# Nanobody designs against a PIN domain nuclease

The target was a PIN domain nuclease from Pseudomonadota.

Target sequence: MDMRYVPDTNALIYLLDNRLAQPFPPGQYGYSVITEIELLSWPKMQPQTEGHCRDLLATMHRIELDAPIRETTITLRREHRLKLPDALIAACAIHFDAILLTNDQRLSNIPDLHCQPLELKSA

Starting nanobody, numbered sequentially along the chain: EVQLQASGGGFVQPGGSLRLSCAASGSTSIIFIVGWFRQAPGKEREFVSAINLVIAGDSYYADSVKGRFTISRDNSKNTVYLQMNSLRAEDTATYYCAPLKSMSNPGDVDYWGQGTQVTVSS

The predicted pose of the binder on its target:
Amino acid sequence: MDMRYVPDTNALIYLLDNRLAQPFPPGQYGYSVITEIELLSWPKMQPQTEGHCRDLLATMHRIELDAPIRETTITLRREHRLKLPDALIAACAIHFDAILLTNDQRLSNIPDLHCQPLELKSA
Amino acid sequence: EVQLQASGGGFVQPGGSLRLSCAASGSTSIIFIVGWFRQAPGKEREFVSAINLVIAGDSYYADSVKGRFTISRDNSKNTVYLQMNSLRAEDTATYYCAPLKSMSNPGDVDYWGQGTQVTVSS
Repeated sequence: MDMRYVPDTNALIYLLDNRLAQPFPPGQYGYSVITEIELLSWPKMQPQTEGHCRDLLATMHRIELDAPIRETTITLRREHRLKLPDALIAACAIHFDAILLTNDQRLSNIPDLHCQPLELKSA
Repeated sequence: EVQLQASGGGFVQPGGSLRLSCAASGSTSIIFIVGWFRQAPGKEREFVSAINLVIAGDSYYADSVKGRFTISRDNSKNTVYLQMNSLRAEDTATYYCAPLKSMSNPGDVDYWGQGTQVTVSS
């Protein structure tokens, strides 16, 4: 698997809400099942946007919650006191040696996790 | 209700170049993918090119235009361009741009706007 990037839920929300200054970088994308659930349950999701969101996710690899990812998630929660969604998404990125697209600066101190921030349009 | 408007057509000699523009008007709906299509008289509308506006570098071309046409975007103006080089008589057609639902199924278009005429003749 040559997966390059894993976006967190907020990265996809910024994309769908047209808040990103640049498109996502080129490469292969994966997403956690937690990101799928959080994104599709987003209270501001419009019906026409939901269809586009599902089409976007269909072009990415859905990362299943298998045993190695579960074990890494457990370790991250124990050692870094991460909430379950954050720990799972980080574990997905670590498992595939992918770059996590996130603006959450609290994740920058986790070993083996490579983070890349997203530039937002001016407010 | 997104409306995409194609413009920039004209008369050009074989081997020449022309740049078409595709711009949104009216609606502020999110557009993820823009496709270019063309229709010559008496022929079916055919796919030309498409660009993914959410992932950089994700562009597709029909075999008949690969290497001659380049699709691009202007992030600051929310405009998509089709640069057409090395034009041939068989490129003569009305060109349309439209939002697409999928890169893998480009014929699924909800609304066709007005096209722009490209005529390649000596």

All structures and outcomes here were computed predictions, untested by experiment.

## The binder's loops and the target's helices

The first design made the swaps V54A/K101H, in CDR2 and CDR3. The starting nanobody had no reliable pose, so neither old residue had assignable contacts. The variant was annotated as strongly affinity-enhancing in prediction and became the reference. Ala54 packed against the target's Leu15 and Leu56 and formed a backbone hydrogen bond with its Phe24, while His101 packed on and hydrogen-bonded to its Asp55. Alanine's small size may have let the backbones meet, but neither swap could be credited alone.

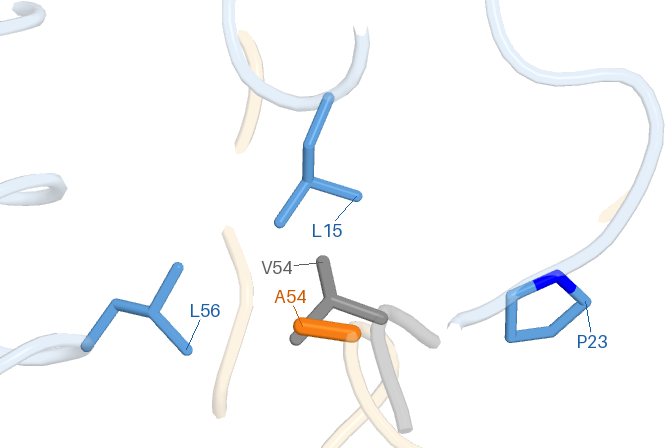
V54A near the target's Leu15, Pro23 and Leu56, with the old side chain gray, the new one orange and target residues blue. The close-ups each come from a single predicted structure, whose polar contacts are dashed; the text follows the consensus of the predictions, so the two can differ.

Next came F32V/M103S. Phe32, in CDR1, had rested on the target's Leu15, Leu16, His52 and Leu56, and Met103, in CDR3, had grazed its Thr59. With these swaps, predicted affinity fell sharply. Val32 kept only His52 and Leu56, and Ser103 made no lasting contact. The binder's Ile30 gained packing on the target's Leu16, and Ser102 a backbone hydrogen bond to its Asp55. Either swap could have caused the drop.

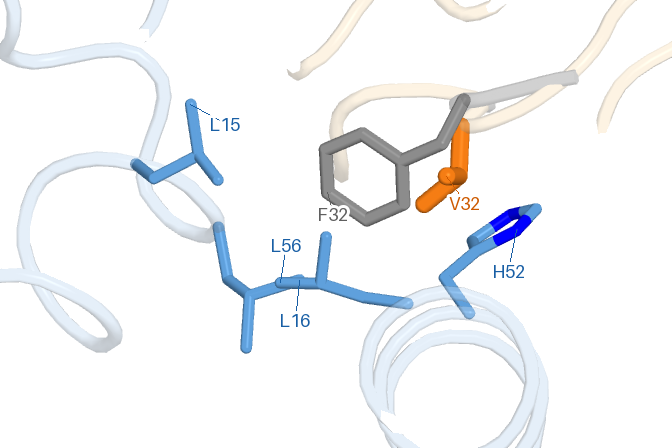
F32V with the target's Leu15, Leu16, His52 and Leu56.

A54W/I55M changed Ala54, seated against the target's two leucines, and its neighbor Ile55, which lay on the target's Tyr29. Built from the reference, it was predicted to be by far the weaker binder. No dependable pose emerged. Tryptophan probably overfilled alanine's space, though methionine may have contributed.

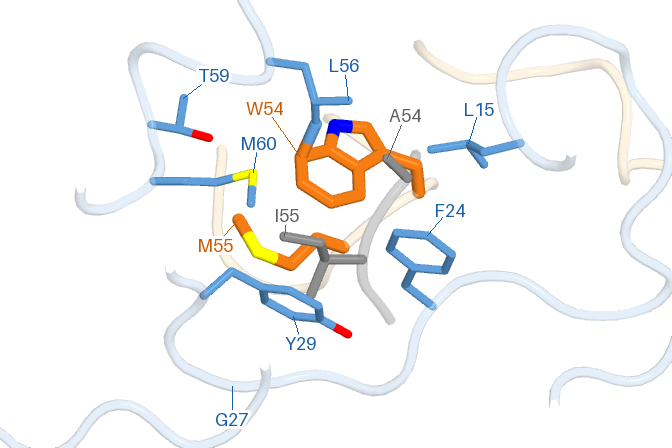
A54W/I55M with target residues including Leu15, Phe24, Tyr29 and Leu56.

S29T/H101N replaced Ser29, in CDR1, which had brushed the target's Gln48 and His52, and His101, the partner of its Asp55. The variant was annotated as affinity-lowering in the model. Thr29 packed on Gln48 and hydrogen-bonded to it, but Asn101 scarcely reached Asp55. Losing histidine's bond to the acid may have outweighed the new contact, although the swaps were not separated.

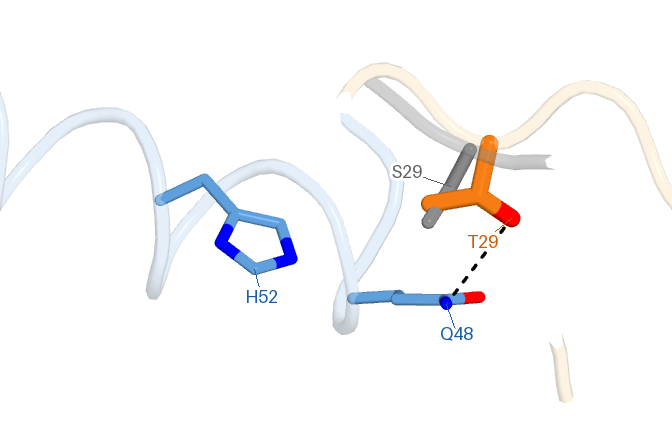
S29T with the target's Gln48 and His52.

F32W enlarged the ring that lay on the target's Leu15, Leu16, His52 and Leu56. With it, computed affinity fell steeply. Trp32 kept all four contacts, added Asp55 and hydrogen-bonded to the His52 backbone, while the binder's Ile30 lost the target's Asn18. The bulkier ring may have displaced the loop, so that extra contacts brought no benefit.

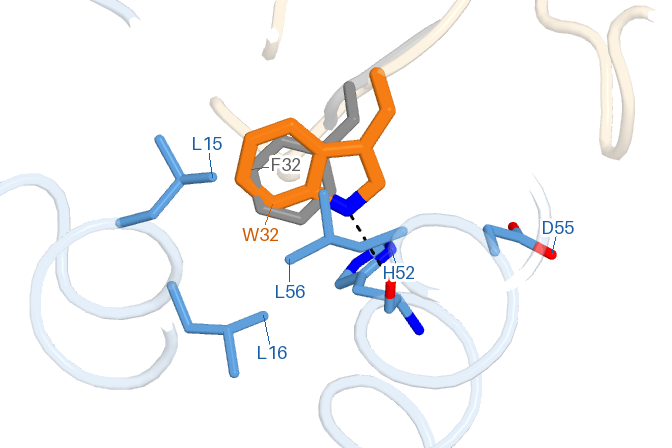
F32W with the target's Leu15, Leu16, His52, Asp55 and Leu56.

## CDR2 and the target's stretch from Pro23 to Tyr29

A54K put lysine where alanine had touched the target's Leu15 and Leu56 and bonded to its Phe24 backbone. This variant was modelled as a much weaker binder than the reference, and it had no settled pose. A long, charged side chain probably could not fit among the leucines. Together with the tryptophan design, this suggested room for only a small residue.

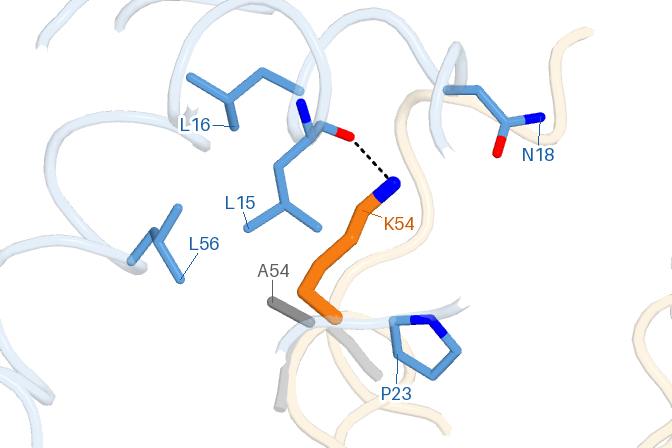
A54K with target residues including Leu15, Leu16, Pro23 and Leu56.

I55V removed one carbon from the side chain resting on the target's Tyr29. The prediction classed it as affinity-lowering. Val55 still packed on Tyr29, so the contacts gave no clear explanation; it may have covered the ring less fully.

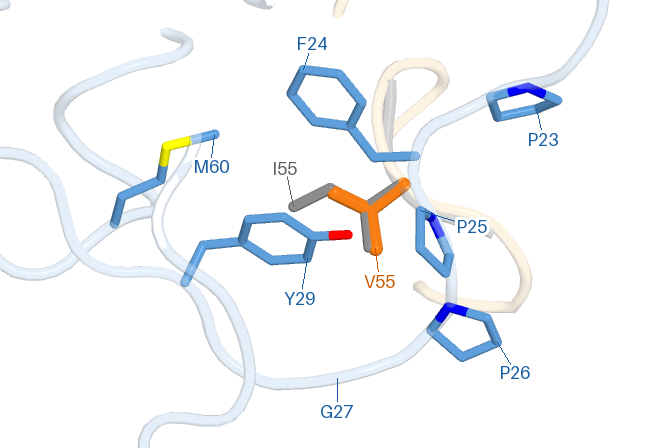
I55V with target residues including Phe24, Pro26 and Tyr29.

F32P/A56I replaced the CDR1 phenylalanine and the CDR2 residue Ala56, which had packed on the target's Pro23 and Pro26 and made a backbone hydrogen bond with its Phe24. Predicted affinity rose, and this design became the reference.

Ile56 kept alanine's contacts and added packing on Phe24, a natural fit for a larger nonpolar side chain. Pro32 sat on the target's His52, Asp55 and Leu56, giving up Leu15 and Leu16. The binder's Val2 now packed on the target's Gln48, and its Ser27 and Ser29 hydrogen-bonded to Gln48 and His52, respectively. Proline may have reshaped CDR1, but its share of the gain was not isolated.

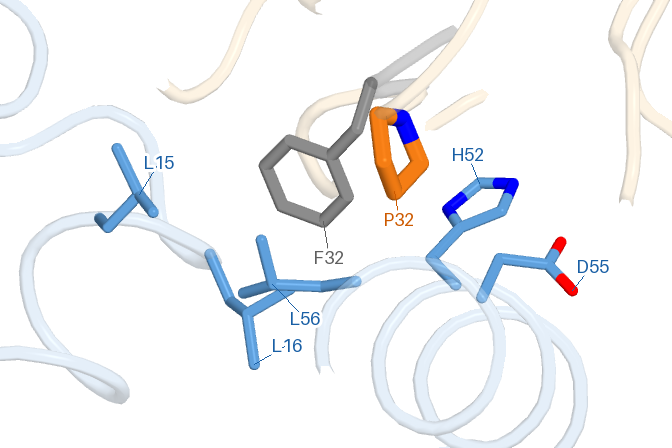
F32P with the target's Leu15, Leu16, His52, Asp55 and Leu56.

## CDR1 and nearby loop positions

T28Y changed a CDR1 threonine that only skimmed the target's Gln48 and Thr49. Built from the new reference, it was expected to be the weaker binder. Tyr28 found no stable partner, and the binder's Ser27 lost its bond to Gln48. The large ring may have disturbed the loop while contributing nothing itself.

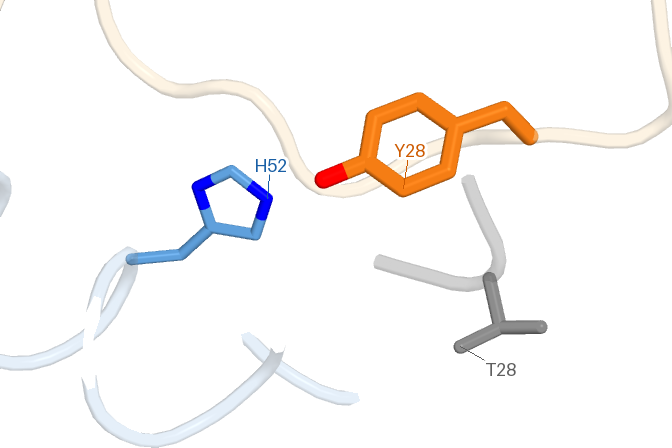
T28Y near the target's His52, with the old binder laid onto the new pose.

I33L moved the branch point of a side chain packed on the target's Thr59. The variant was annotated as roughly affinity-preserving in prediction, and the reference stayed. Leu33 made the same contact, suggesting that either nonpolar shape served.

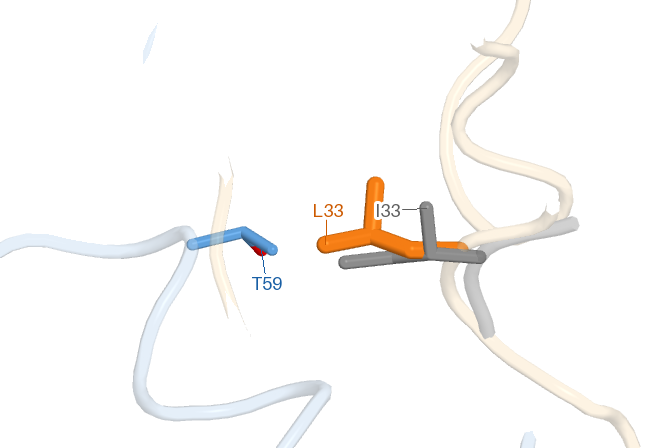
I33L with the target's Thr59.

G26V/P32S altered Gly26, lightly touching the target's Gln48, and Pro32, lying on its His52, Asp55 and Leu56. Modelled affinity fell a long way, and no reliable pose remained. Glycine permits backbone angles that valine resists, and serine lacks proline's rigidity and nonpolar surface, so either swap might have unsettled CDR1.

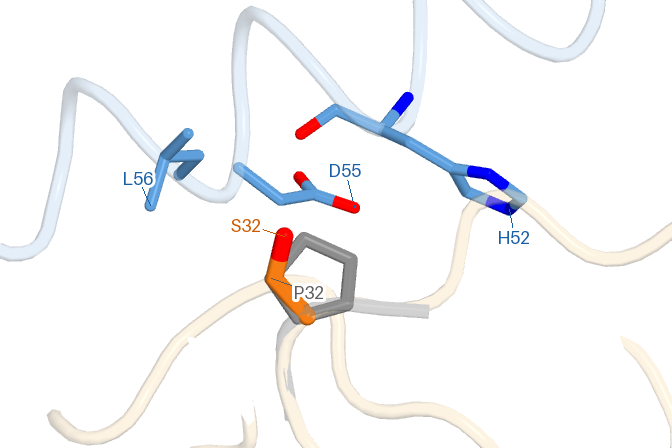
P32S with the target's His52, Asp55 and Leu56, the variant laid onto the earlier design's pose.

I55V/L100V shortened Ile55, on the target's Tyr29, and CDR3's Leu100, which just reached its Asp55. The variant was predicted to bind neither more strongly nor more weakly than the reference, and was not kept. Both valines retained those contacts, while the binder's Ser27 lost its bond to Gln48. The contacts did not explain why the earlier cost of I55V was absent; the second swap or the changed reference may have masked it.

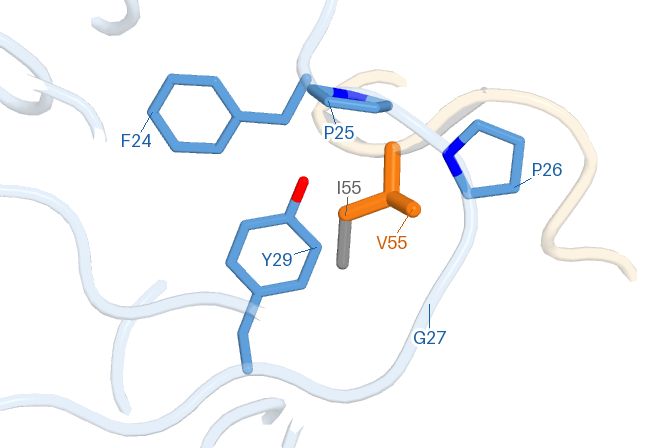
I55V with target residues including Phe24, Pro26 and Tyr29.

S29E replaced a serine that now packed on the target's Thr49 and hydrogen-bonded to its His52. The computation marked it as affinity-lowering. Glu29 packed on Thr49 and bonded to it, but the His52 bond disappeared, as did the one from the binder's Ser27 to Gln48. Glutamate was perhaps too long to take serine's place.

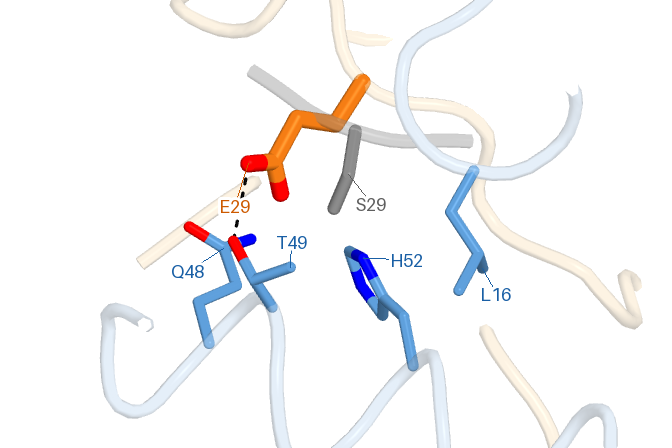
S29E with the target's Leu16, Gln48, Thr49 and His52.

I30L/P32I swapped Pro32, on the target's helix, and Ile30, which packed on the target's Leu15 and Leu16 and used its backbone to hydrogen-bond with Leu16 and His52. Predicted affinity stayed about where it was, leaving the reference in place. Leu30 kept only the Leu16 packing and the His52 bond, and Ile32 touched Asp55 and Leu56. The binder's Val2 and Ser27 both lost Gln48, which suggested that those contacts were dispensable.

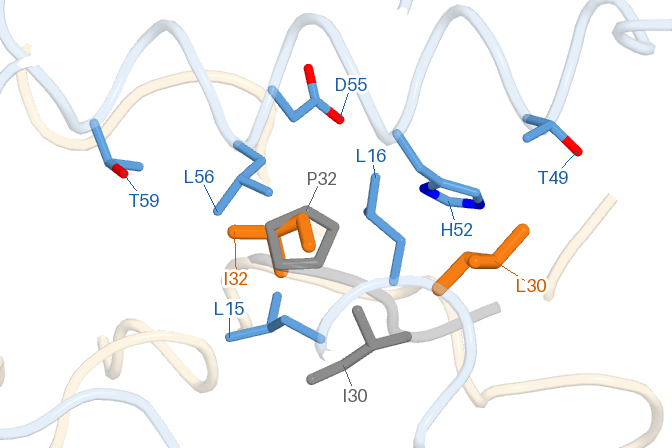
I30L/P32I with target residues including Leu15, Leu16, His52, Asp55 and Leu56.

## CDR2 near the target's Pro23

L53V shortened a leucine that made only glancing contact with the target's Pro23. Built from the reference, it was predicted to be the stronger binder and was kept. Val53 hardly touched Pro23 either, but hydrogen bonds appeared from the binder's Asn52 to the target's Thr59, from framework Arg73 to its Asn18, and from the framework Asn75 backbone to its Lys121. Pro32 lost contact with Asp55. The benefit was probably indirect, through a shift in how the nanobody sat.

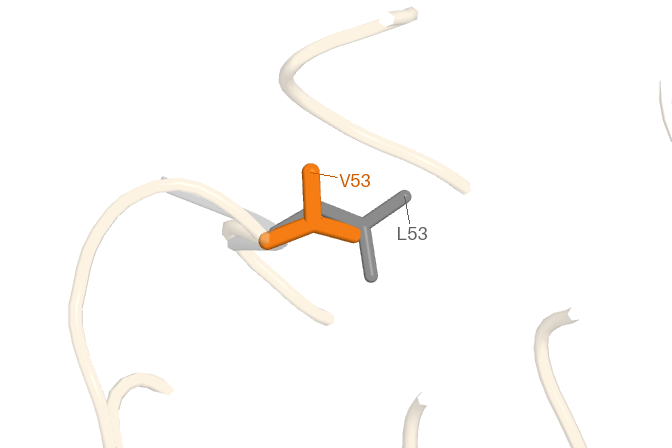
L53V, with no target residue close enough to be drawn.

## What the predictions favored

The best design overall carried F32P/L53V/V54A/A56I/K101H. It had a confidently modelled interface and was predicted to bind far better than the start.

Final sequence: EVQLQASGGGFVQPGGSLRLSCAASGSTSIIPIVGWFRQAPGKEREFVSAINVAIIGDSYYADSVKGRFTISRDNSKNTVYLQMNSLRAEDTATYYCAPLHSMSNPGDVDYWGQGTQVTVSS

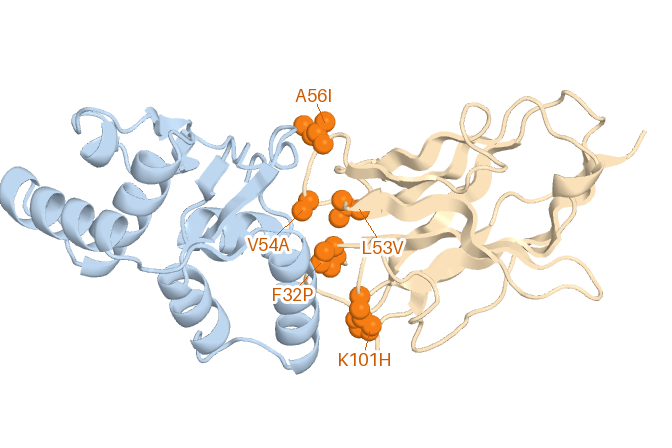
The final complex, with the target pale blue, the binder pale orange and side chains that differ from the start as orange spheres.

In CDR2, the predictions favored a small Ala54 against the target's Leu15, with nonpolar Ile55 on its Tyr29 and Ile56 on its Pro23, Phe24 and Pro26. Positions 54 and 56 also bonded to the Phe24 backbone, and valine was preferred to leucine at 53.

In CDR1, they favored a small, polar Ser29 bonding to the target's Thr49 and His52, followed by nonpolar residues: Ile30 on its Leu15 and Leu16, Ile31 on His52, Pro32 on His52 and Leu56, and isoleucine or leucine at 33 on Thr59. The binder's His101, Asn52, Arg73 and Asn75 supplied further hydrogen bonds, with His101 meeting the target's Asp55.

The predictions argued against large or charged side chains at binder position 54, tryptophan at 32, tyrosine at 28 and glutamate at 29. Valine at 55 was costly in one setting, and G26V/P32S, F32V/M103S and S29T/H101N were disfavored as pairs.